The target was a DUF3077 domain-containing protein from Pseudomonas, possibly one domain of a longer chain.

Target sequence: MTHLKNTTAPPKSQVAVTKAHDFRPINPAGDEILQVRSGVCVIDALEDSSCLLSEVLLFIRDHLDEDAGLKVSGVYLLQEHLINAKAVLDASVSGLMAQRSGGAP

Its binding site was mostly helical. Leucine, isoleucine and valine side chains gave it a greasy surface, among them Leu46, Leu53, Leu57, Val75, Leu78 and Leu82. Charged residues, including Glu47, Lys86 and Arg100, lay among and around them, and a loop near Leu64 and Leu70 completed the site.

The binder was an 86-residue minibinder with three helices.

Starting design: DVLEKIKIFIERAKYYFSLAAKDFFSRSPPPPEDFSDLSDEELLDFLRSYDPYDPEEYPFFARAIIVLLKRLLKAFDKLTEELEKQ

Structure prediction before any mutation:
């Protein structure tokens, strides 16, 4: 008995993917502890980055009604969301640029 | 589909950002320097080094966030347009 498999896997399309992007320095030598991995569909990566930015905007909106400035924990959360969103965008731009130049996958 | 959801989000984000930025500036005095000339990496370095216990730095922090957010939203628009050409 042989298995019947219907393949619906799409052929490789023109969808760009991320290029690996290191970020978040951890020492004076410039070593970075985090990386956006390569090979993520750029559209999915953009959706992830947009969610991070949406959380930033909601956080800023909520603080417009307060008398005090940001709490220390809020500052760090805001920084981390922005840093992550920027890293994902950079990896996506690099991946798109590599695809447009006819470069490697 | 996913691309269309991103476009809708970007339009909503730009509207909310416009409102939040105006209120942010009206509550904080503008800093003496314009952060619009700094690179993205310089802005991120400034945000990372911000001292939340120093209230005199808050207007500079707020300005840096607004500049970086505007740049990120603009990059989303451009990247979405480039993806549609493919």
């Amino acid at each position: 008995m042989t298995h019947l498999k219907n393949t619906t896997a799409p052929p490789k399309s023109q969808v760009a993917v991320t290029k690996a992007h290191d970020f978040r320095p951890i020492n004076p030598a410039g070593d970075e502890i985090l990386q956006v991995r390569s090979g993520v569909c750029v559209i999915d990566a953009l959706e992830d980055s947009s969610c991070l930015l949406s959380e930033v905007l909601l956080f800023i909106r909520d603080h417009l009604d307060e008398d005090a400035g940001l709490k220390v924990s809020g500052v760090y959360l805001l920084q981390e969301h922005l840093i992550n969103a920027k890293a994902v965008l950079d990896a996506s731009v690099s991946g798109l640029m590599a695809q447009r130049s006819g470069g490697a996958p | 589909d996913v691309l269309e959801k991103i476009k809708i989000f970007i339009e909503r984000a730009k509207y909310y950002f416009s409102l939040a930025a105006k209120d942010f500036f009206s509550r904080s005095p503008p800093p003496p320097e314009d952060f619009s000339d700094l690179s993205d990496e310089e802005l991120l370095d400034f945000l990372r080094s911000y001292d939340p216990y120093d209230p005199e730095e808050y207007p500079f922090f707020a300005r840096a966030i607004i500049v970086l957010l505007k740049r990120l939203l603009k990059a989303f628009d451009k990247l979405t347009e480039e993806l549609e050409k493919q």

In the starting model, helix 1 placed Phe9 on target Ser50 and Ser54, while helix 3 laid Phe61, Ile65, Leu69, Leu72 and Phe76 along the greasy surface. Helix 2 and the loop after it covered the region from Val72 to Lys86. Every structure and every binding effect described here was computed; nothing was made or tested in a laboratory. Each step was compared with the current lead, which at first was the starting design.

The first step combined A13G and P52L. Ala13, in helix 1, made only slight contact with target Leu57, whereas Pro52, in the loop before helix 3, lay against Val72 and Val75. The effect of the pair on binding was predicted to be strongly negative, and the lead stayed unchanged. The model gave no reliable placement for either new residue. Proline's rigid ring may have suited this spot better than leucine's flexible chain, but the pair was not separated.

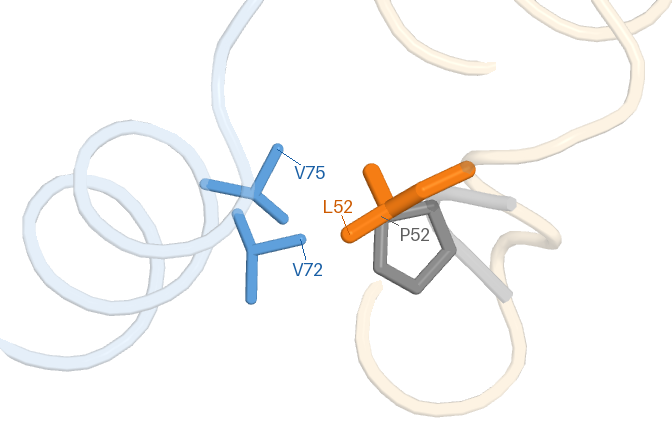
Close-up of P52L near target Val72 and Val75, with the old side chain in gray, the new one in orange and the target's residues in blue. These views use one predicted model apiece and draw its polar contacts as dashes; a bond that most other predictions lack is treated as absent in the text.

The next step joined F9T to R48V. Phe9 in helix 1 covered target Ser50 and Ser54, and Arg48 in helix 2 lay against Pro25. The pair was predicted to be a loss for binding, so the lead was kept. Neither new contact could be modelled with confidence. Threonine is much smaller than phenylalanine and probably covered less of the target.

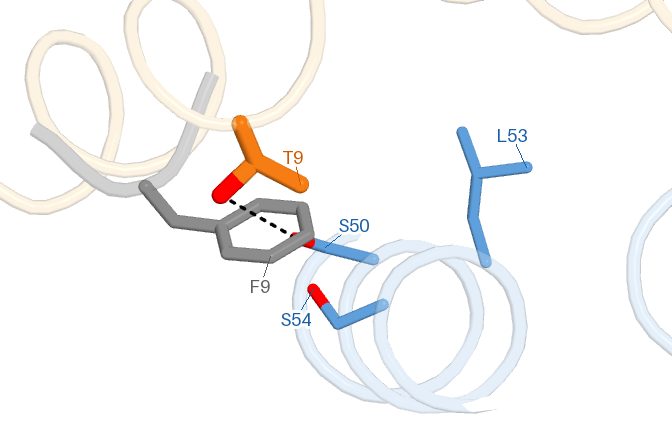
Close-up of F9T near target Ser50, Leu53 and Ser54.

Position 9 was changed again, with F9A accompanied by L83I. Leu83, near the end of helix 3, touched target Val42. In our computational screen, this pair was predicted to weaken binding greatly, and it was not carried forward. The predicted complex was too uncertain to show new contacts. Alanine's loss of the aromatic ring was a likely contributor, since L83I kept a greasy side chain of the same size.

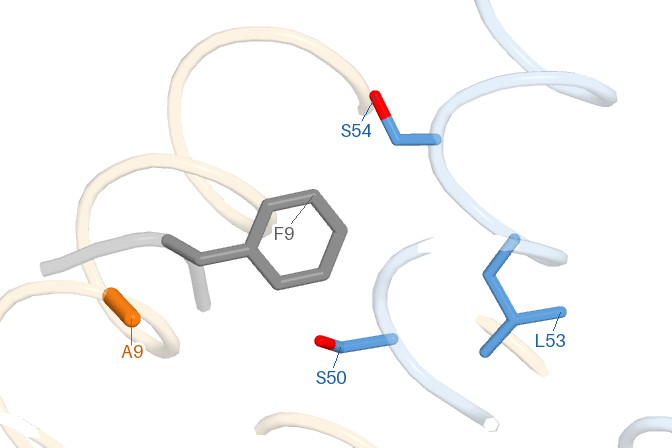
Close-up of F9A laid onto the earlier design's pose, near target Ser50, Leu53 and Ser54.

Four replacements followed together: F9H, A20D, D40M and F61Y. Phe9 kept its serine contacts in the lead; Ala20 in helix 1 only grazed Ile60 and Leu64; Asp40 in helix 2 formed a salt bridge with Lys86; and Phe61 in helix 3 packed against Val75 and Leu78. The effect of the set on binding was predicted to be strongly negative, leaving the lead in place. No dependable interface was modelled. D40M removed the negative charge that had paired with Lys86, one plausible cost among several.

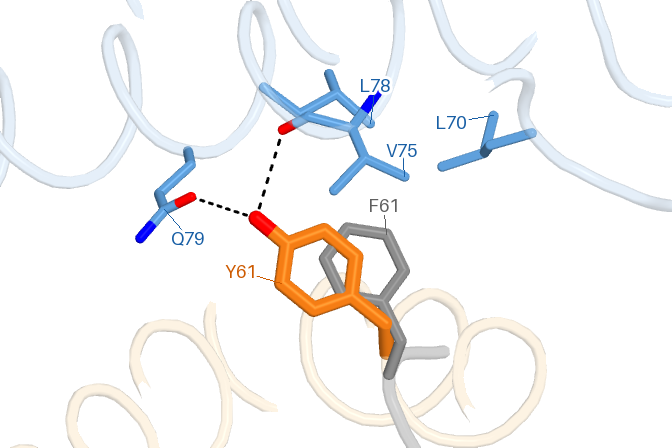
Close-up of F61Y near target Leu70, Val75, Leu78 and Gln79.

The following step made F9A, R27W, D40A and I65M. Besides the contacts already described for Phe9 and Asp40, Arg27 near the end of helix 1 hydrogen-bonded through its side chain to the backbone of Leu64 and lay on Leu64 and Asp65. Ile65 in helix 3 packed on Leu78 and Leu82. The combination was predicted to be a large loss for binding, and the lead did not change. Its contacts could not be placed reliably. Tryptophan lacks arginine's positive charge, which may have mattered beside Asp65, but no single replacement could be blamed.

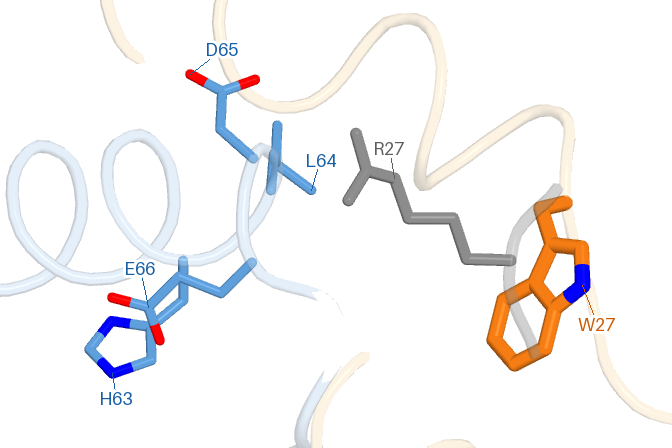
Close-up of R27W laid onto the earlier design's pose, near target His63, Leu64, Asp65 and Glu66.

I6M, R48Q, Y53F and F76Y were then combined. Ile6 in helix 1 touched Ile43, Leu46 and Glu47; Arg48 met Pro25; Tyr53 in the loop met Val72; and Phe76 in helix 3 filled a pocket formed by Leu46, Ser49, Ser50, Leu53 and Leu89. In our computational screen, the set was predicted to weaken binding greatly, so it was dropped. The new contacts were again unresolved. The hydroxyl added by F76Y may have fitted poorly among the leucines.

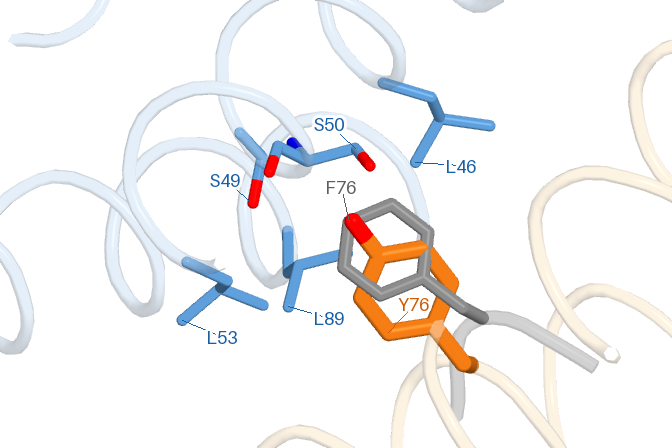
Close-up of F76Y near target Leu46, Ser49, Ser50, Leu53 and Leu89.

Next came I65M with A75I, both in helix 3. Ile65 rested on Leu78 and Leu82, while Ala75 had no steady contact with the target. The effect of the pair on binding was predicted to be positive, and it became the current lead. Met65 kept both leucines and added Ile60; Ile75 gained Leu89. Phe9 also reached Leu53, although Phe17 lost Leu57. Larger greasy side chains probably covered more of the nonpolar surface.

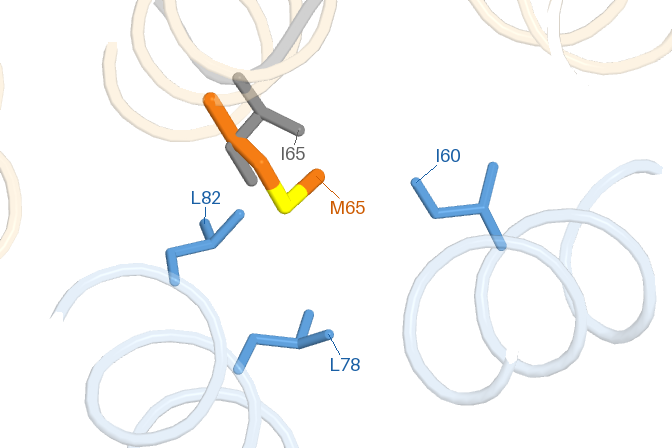
Close-up of I65M near target Ile60, Leu78 and Leu82.

Against this new lead, L44Q and P52L were tried. Leu44 in helix 2 packed on Ile83 and the chain of Lys86, and Pro52 now touched Val72, Val75 and Tyr76. The pair was predicted to be a large loss for binding, and the lead stood. No trustworthy arrangement emerged for either residue. Glutamine's polar end was probably a poor match for Ile83, though P52L may have contributed as well.

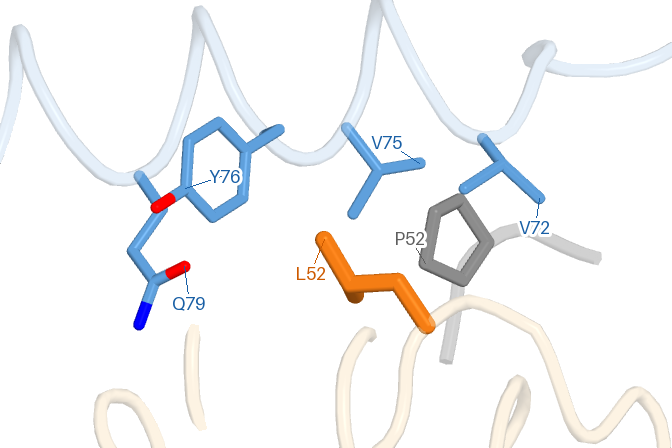
Close-up of P52L near target Val72, Val75, Tyr76 and Gln79.

L19Q and F76R followed. Leu19 in helix 1 had only a light touch on Leu64, while Phe76 still occupied its five-residue pocket. In our computational screen, the pair was predicted to weaken binding, and it was set aside. The pose shifted: Arg76 retained only Leu46 and Leu89, and Phe9 lost Leu53. Placing a positive charge in a largely greasy pocket was the likeliest problem.

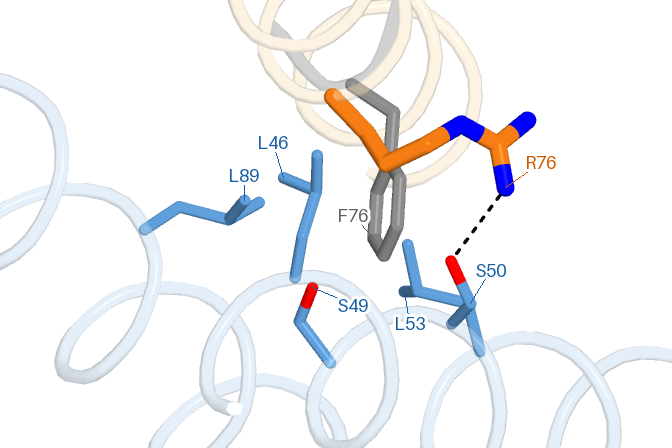
Close-up of F76R near target Leu46, Ser49, Ser50, Leu53 and Leu89.

The next step paired Y16I with R48F. Tyr16 in helix 1 lay on target Arg61, and Arg48 in helix 2 only brushed Gln79. The effect of the two on binding was predicted to be positive, and both entered the lead. Ile16 turned to Leu57, while Phe48 packed on Gln79, Glu80 and Ile83. More greasy contact offered a reasonable explanation, but the separate contributions remained unknown.

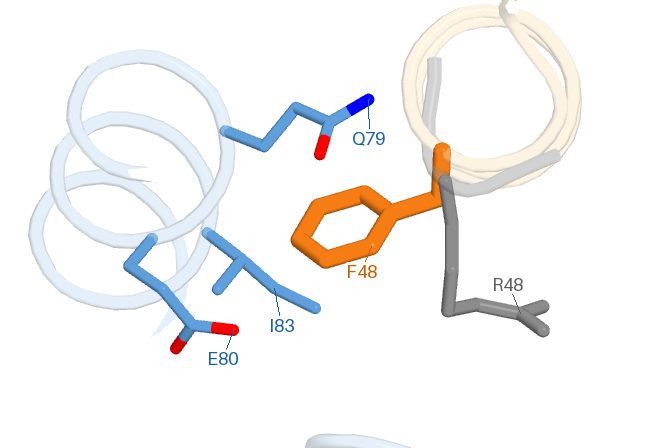
Close-up of R48F near target Gln79, Glu80 and Ile83.

F9A, L44Q, F48D and L72I were then combined. In the lead, Phe9 met Ser50, Leu53 and Ser54; Leu44 met Ile83 and Lys86; Phe48 had the contacts just described; and Leu72 in helix 3 met Leu53, Lys86 and Leu89. The combination was predicted to be a large loss for binding, so none was retained. The pose moved, Ala9 lost steady contact, and the other three kept only faint ones. Smaller or more polar side chains probably covered the greasy surface less well.

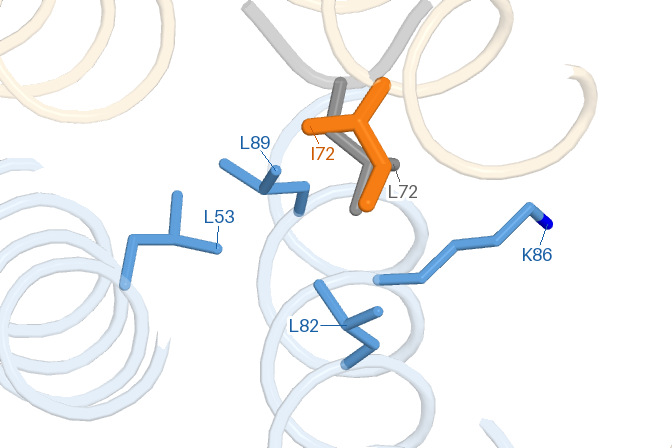
Close-up of L72I near target Leu53, Leu82, Lys86 and Leu89.

F9A returned with R71K. Phe9 had the same three contacts, while Arg71 in helix 3 had no steady one. In our computational screen, the pair was predicted to weaken binding greatly, and the lead remained. Neither replacement could be placed confidently. Because R71K preserved the charge at a position without steady contact, loss of the Phe9 ring seemed the likelier cause, though this was not isolated.

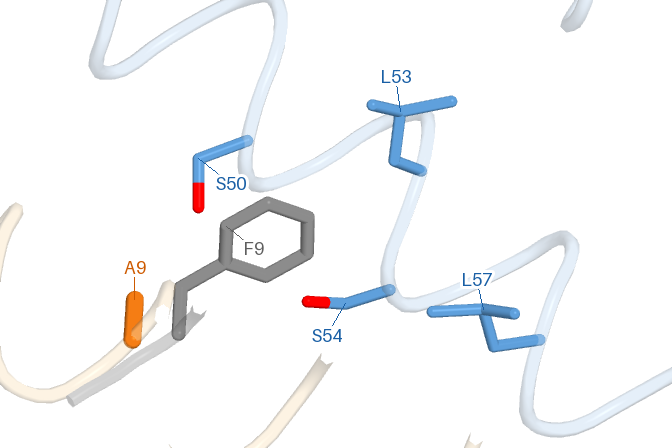
Close-up of F9A near target Ser50, Leu53, Ser54 and Leu57.

F48R and E82R came next. Phe48 lay on Gln79, Glu80 and Ile83; Glu82 in helix 3 touched Leu96 and formed a salt bridge with Arg100. The effect of the pair on binding was predicted to be neutral, and the lead was not replaced. Arg48 kept only Ile83, and Arg82 sat close to the like-charged Arg100. The contacts did not explain why these apparent costs left the prediction almost unchanged.

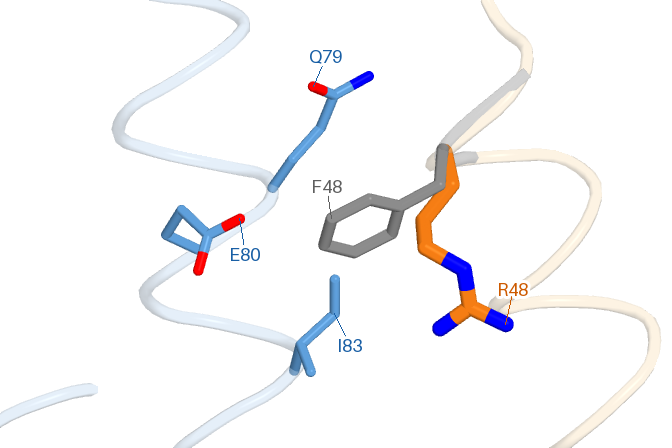
Close-up of F48R near target Gln79, Glu80 and Ile83.

Four replacements then fell in or just after helix 1: A13G, L19I, R27K and S28T. Ala13 and Leu19 lightly touched Leu57 and Leu64, Arg27's side chain hydrogen-bonded to the backbone of Leu64 and Glu66, and Ser28 had no steady contact. The set was predicted to be a gain for binding and became the lead. Lys27 only grazed Asp65, and the other three made little or no contact. Phe61 gained Gln79 and Ile66 gained Leu64, but other contacts disappeared, so the interface did not clearly account for the gain.

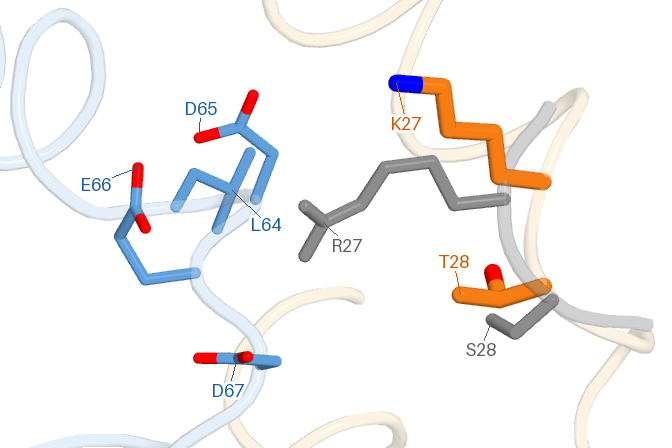
Close-up of R27K and S28T near target Leu64, Asp65, Glu66 and Asp67.

Another step joined V2E, F9A, P52L and M65I. Val2 at the start of helix 1 packed on Ile43 and Glu47; Phe9 now also reached Leu57; Pro52 met Val72, Val75 and Tyr76; and Met65 met Ile60, Leu78 and Leu82. In our computational screen, the set was predicted to weaken binding greatly, and it was rejected. Glu2 and Ala9 kept only marginal contacts, Leu52 lost Val72, Ile65 lost Ile60, and the salt bridge from Lys5 to Glu47 vanished. The new negative charge of Glu2 near Glu47 may have been unfavorable.

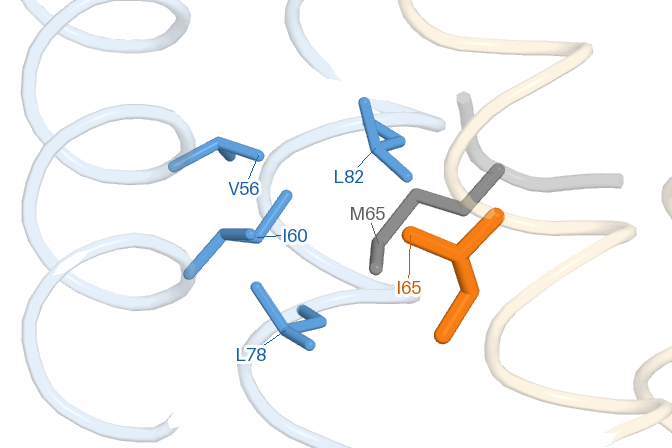
Close-up of M65I near target Val56, Ile60, Leu78 and Leu82.

The last step comprised F9A, F17L, F48D and Y58F. Phe9 covered Ser50, Leu53, Ser54 and Leu57; Phe17 in helix 1 met Leu57; Phe48 met Gln79 and Ile83; and Tyr58 in helix 3 packed on Leu70 while its side chain hydrogen-bonded to the backbone of Leu64. The effect of the set on binding was predicted to be negative, and the lead was unchanged. Ala9 lost steady contact, Asp48 had only weak ones, and Leu17 kept Leu57. Phe58 still packed on the loop but, lacking the hydroxyl, could not make the hydrogen bond, a probable part of the cost.

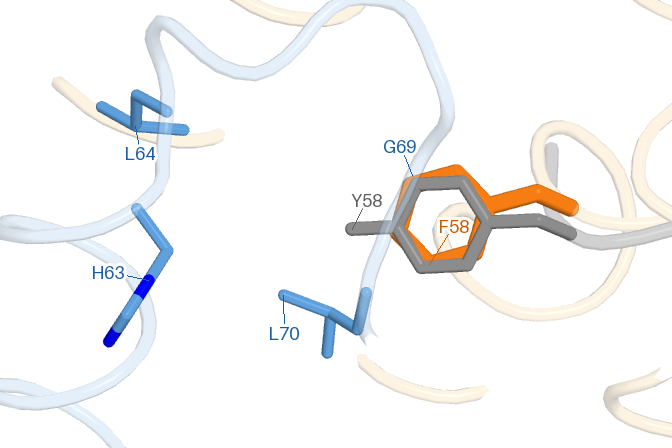
Close-up of Y58F near target His63, Leu64, Gly69 and Leu70.

The overall best was therefore the lead formed by A13G, L19I, R27K and S28T on top of I65M, A75I, Y16I and R48F. It was predicted to bind far better than the starting design.

Final design: DVLEKIKIFIERGKYIFSIAAKDFFSKTPPPPEDFSDLSDEELLDFLFSYDPYDPEEYPFFARAMIVLLKRLLKIFDKLTEELEKQ

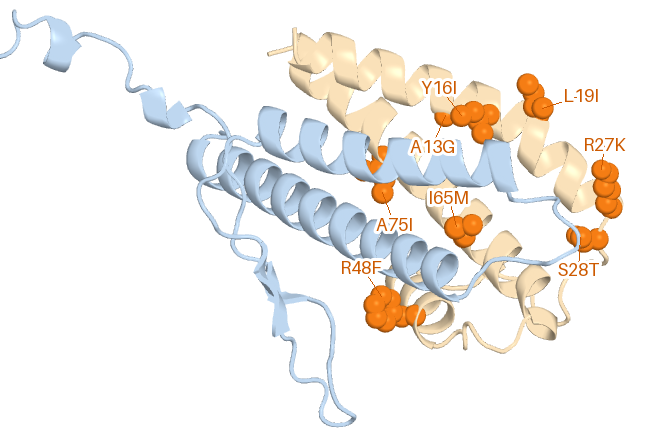
The whole final complex, with the target in pale blue, the binder in pale orange and the side chains that differ from the start as orange spheres.

Overall, the predictions favored a binder that covered this target's greasy helices with large nonpolar side chains. Position 9 appeared to need phenylalanine: threonine, histidine and alanine all appeared in losing sets, though never alone. Position 76 likewise favored phenylalanine over tyrosine or arginine, and position 44 favored leucine over glutamine. Methionine at 65 and isoleucine at 75 arrived together in a gain, as did isoleucine at 16 and phenylalanine at 48. Position 48 was less strict, since arginine there, alongside E82R, left the prediction level. Proline at 52 was the safer choice, as every set containing P52L lost heavily. At the edges, Asp40 beside Lys86 and Tyr58 beside the Leu64 backbone seemed worth keeping, while position 27 tolerated lysine within a winning set. The main things to avoid were shrinking Phe9, putting polar or charged groups into the pocket around Phe76, and giving up several greasy contacts at once.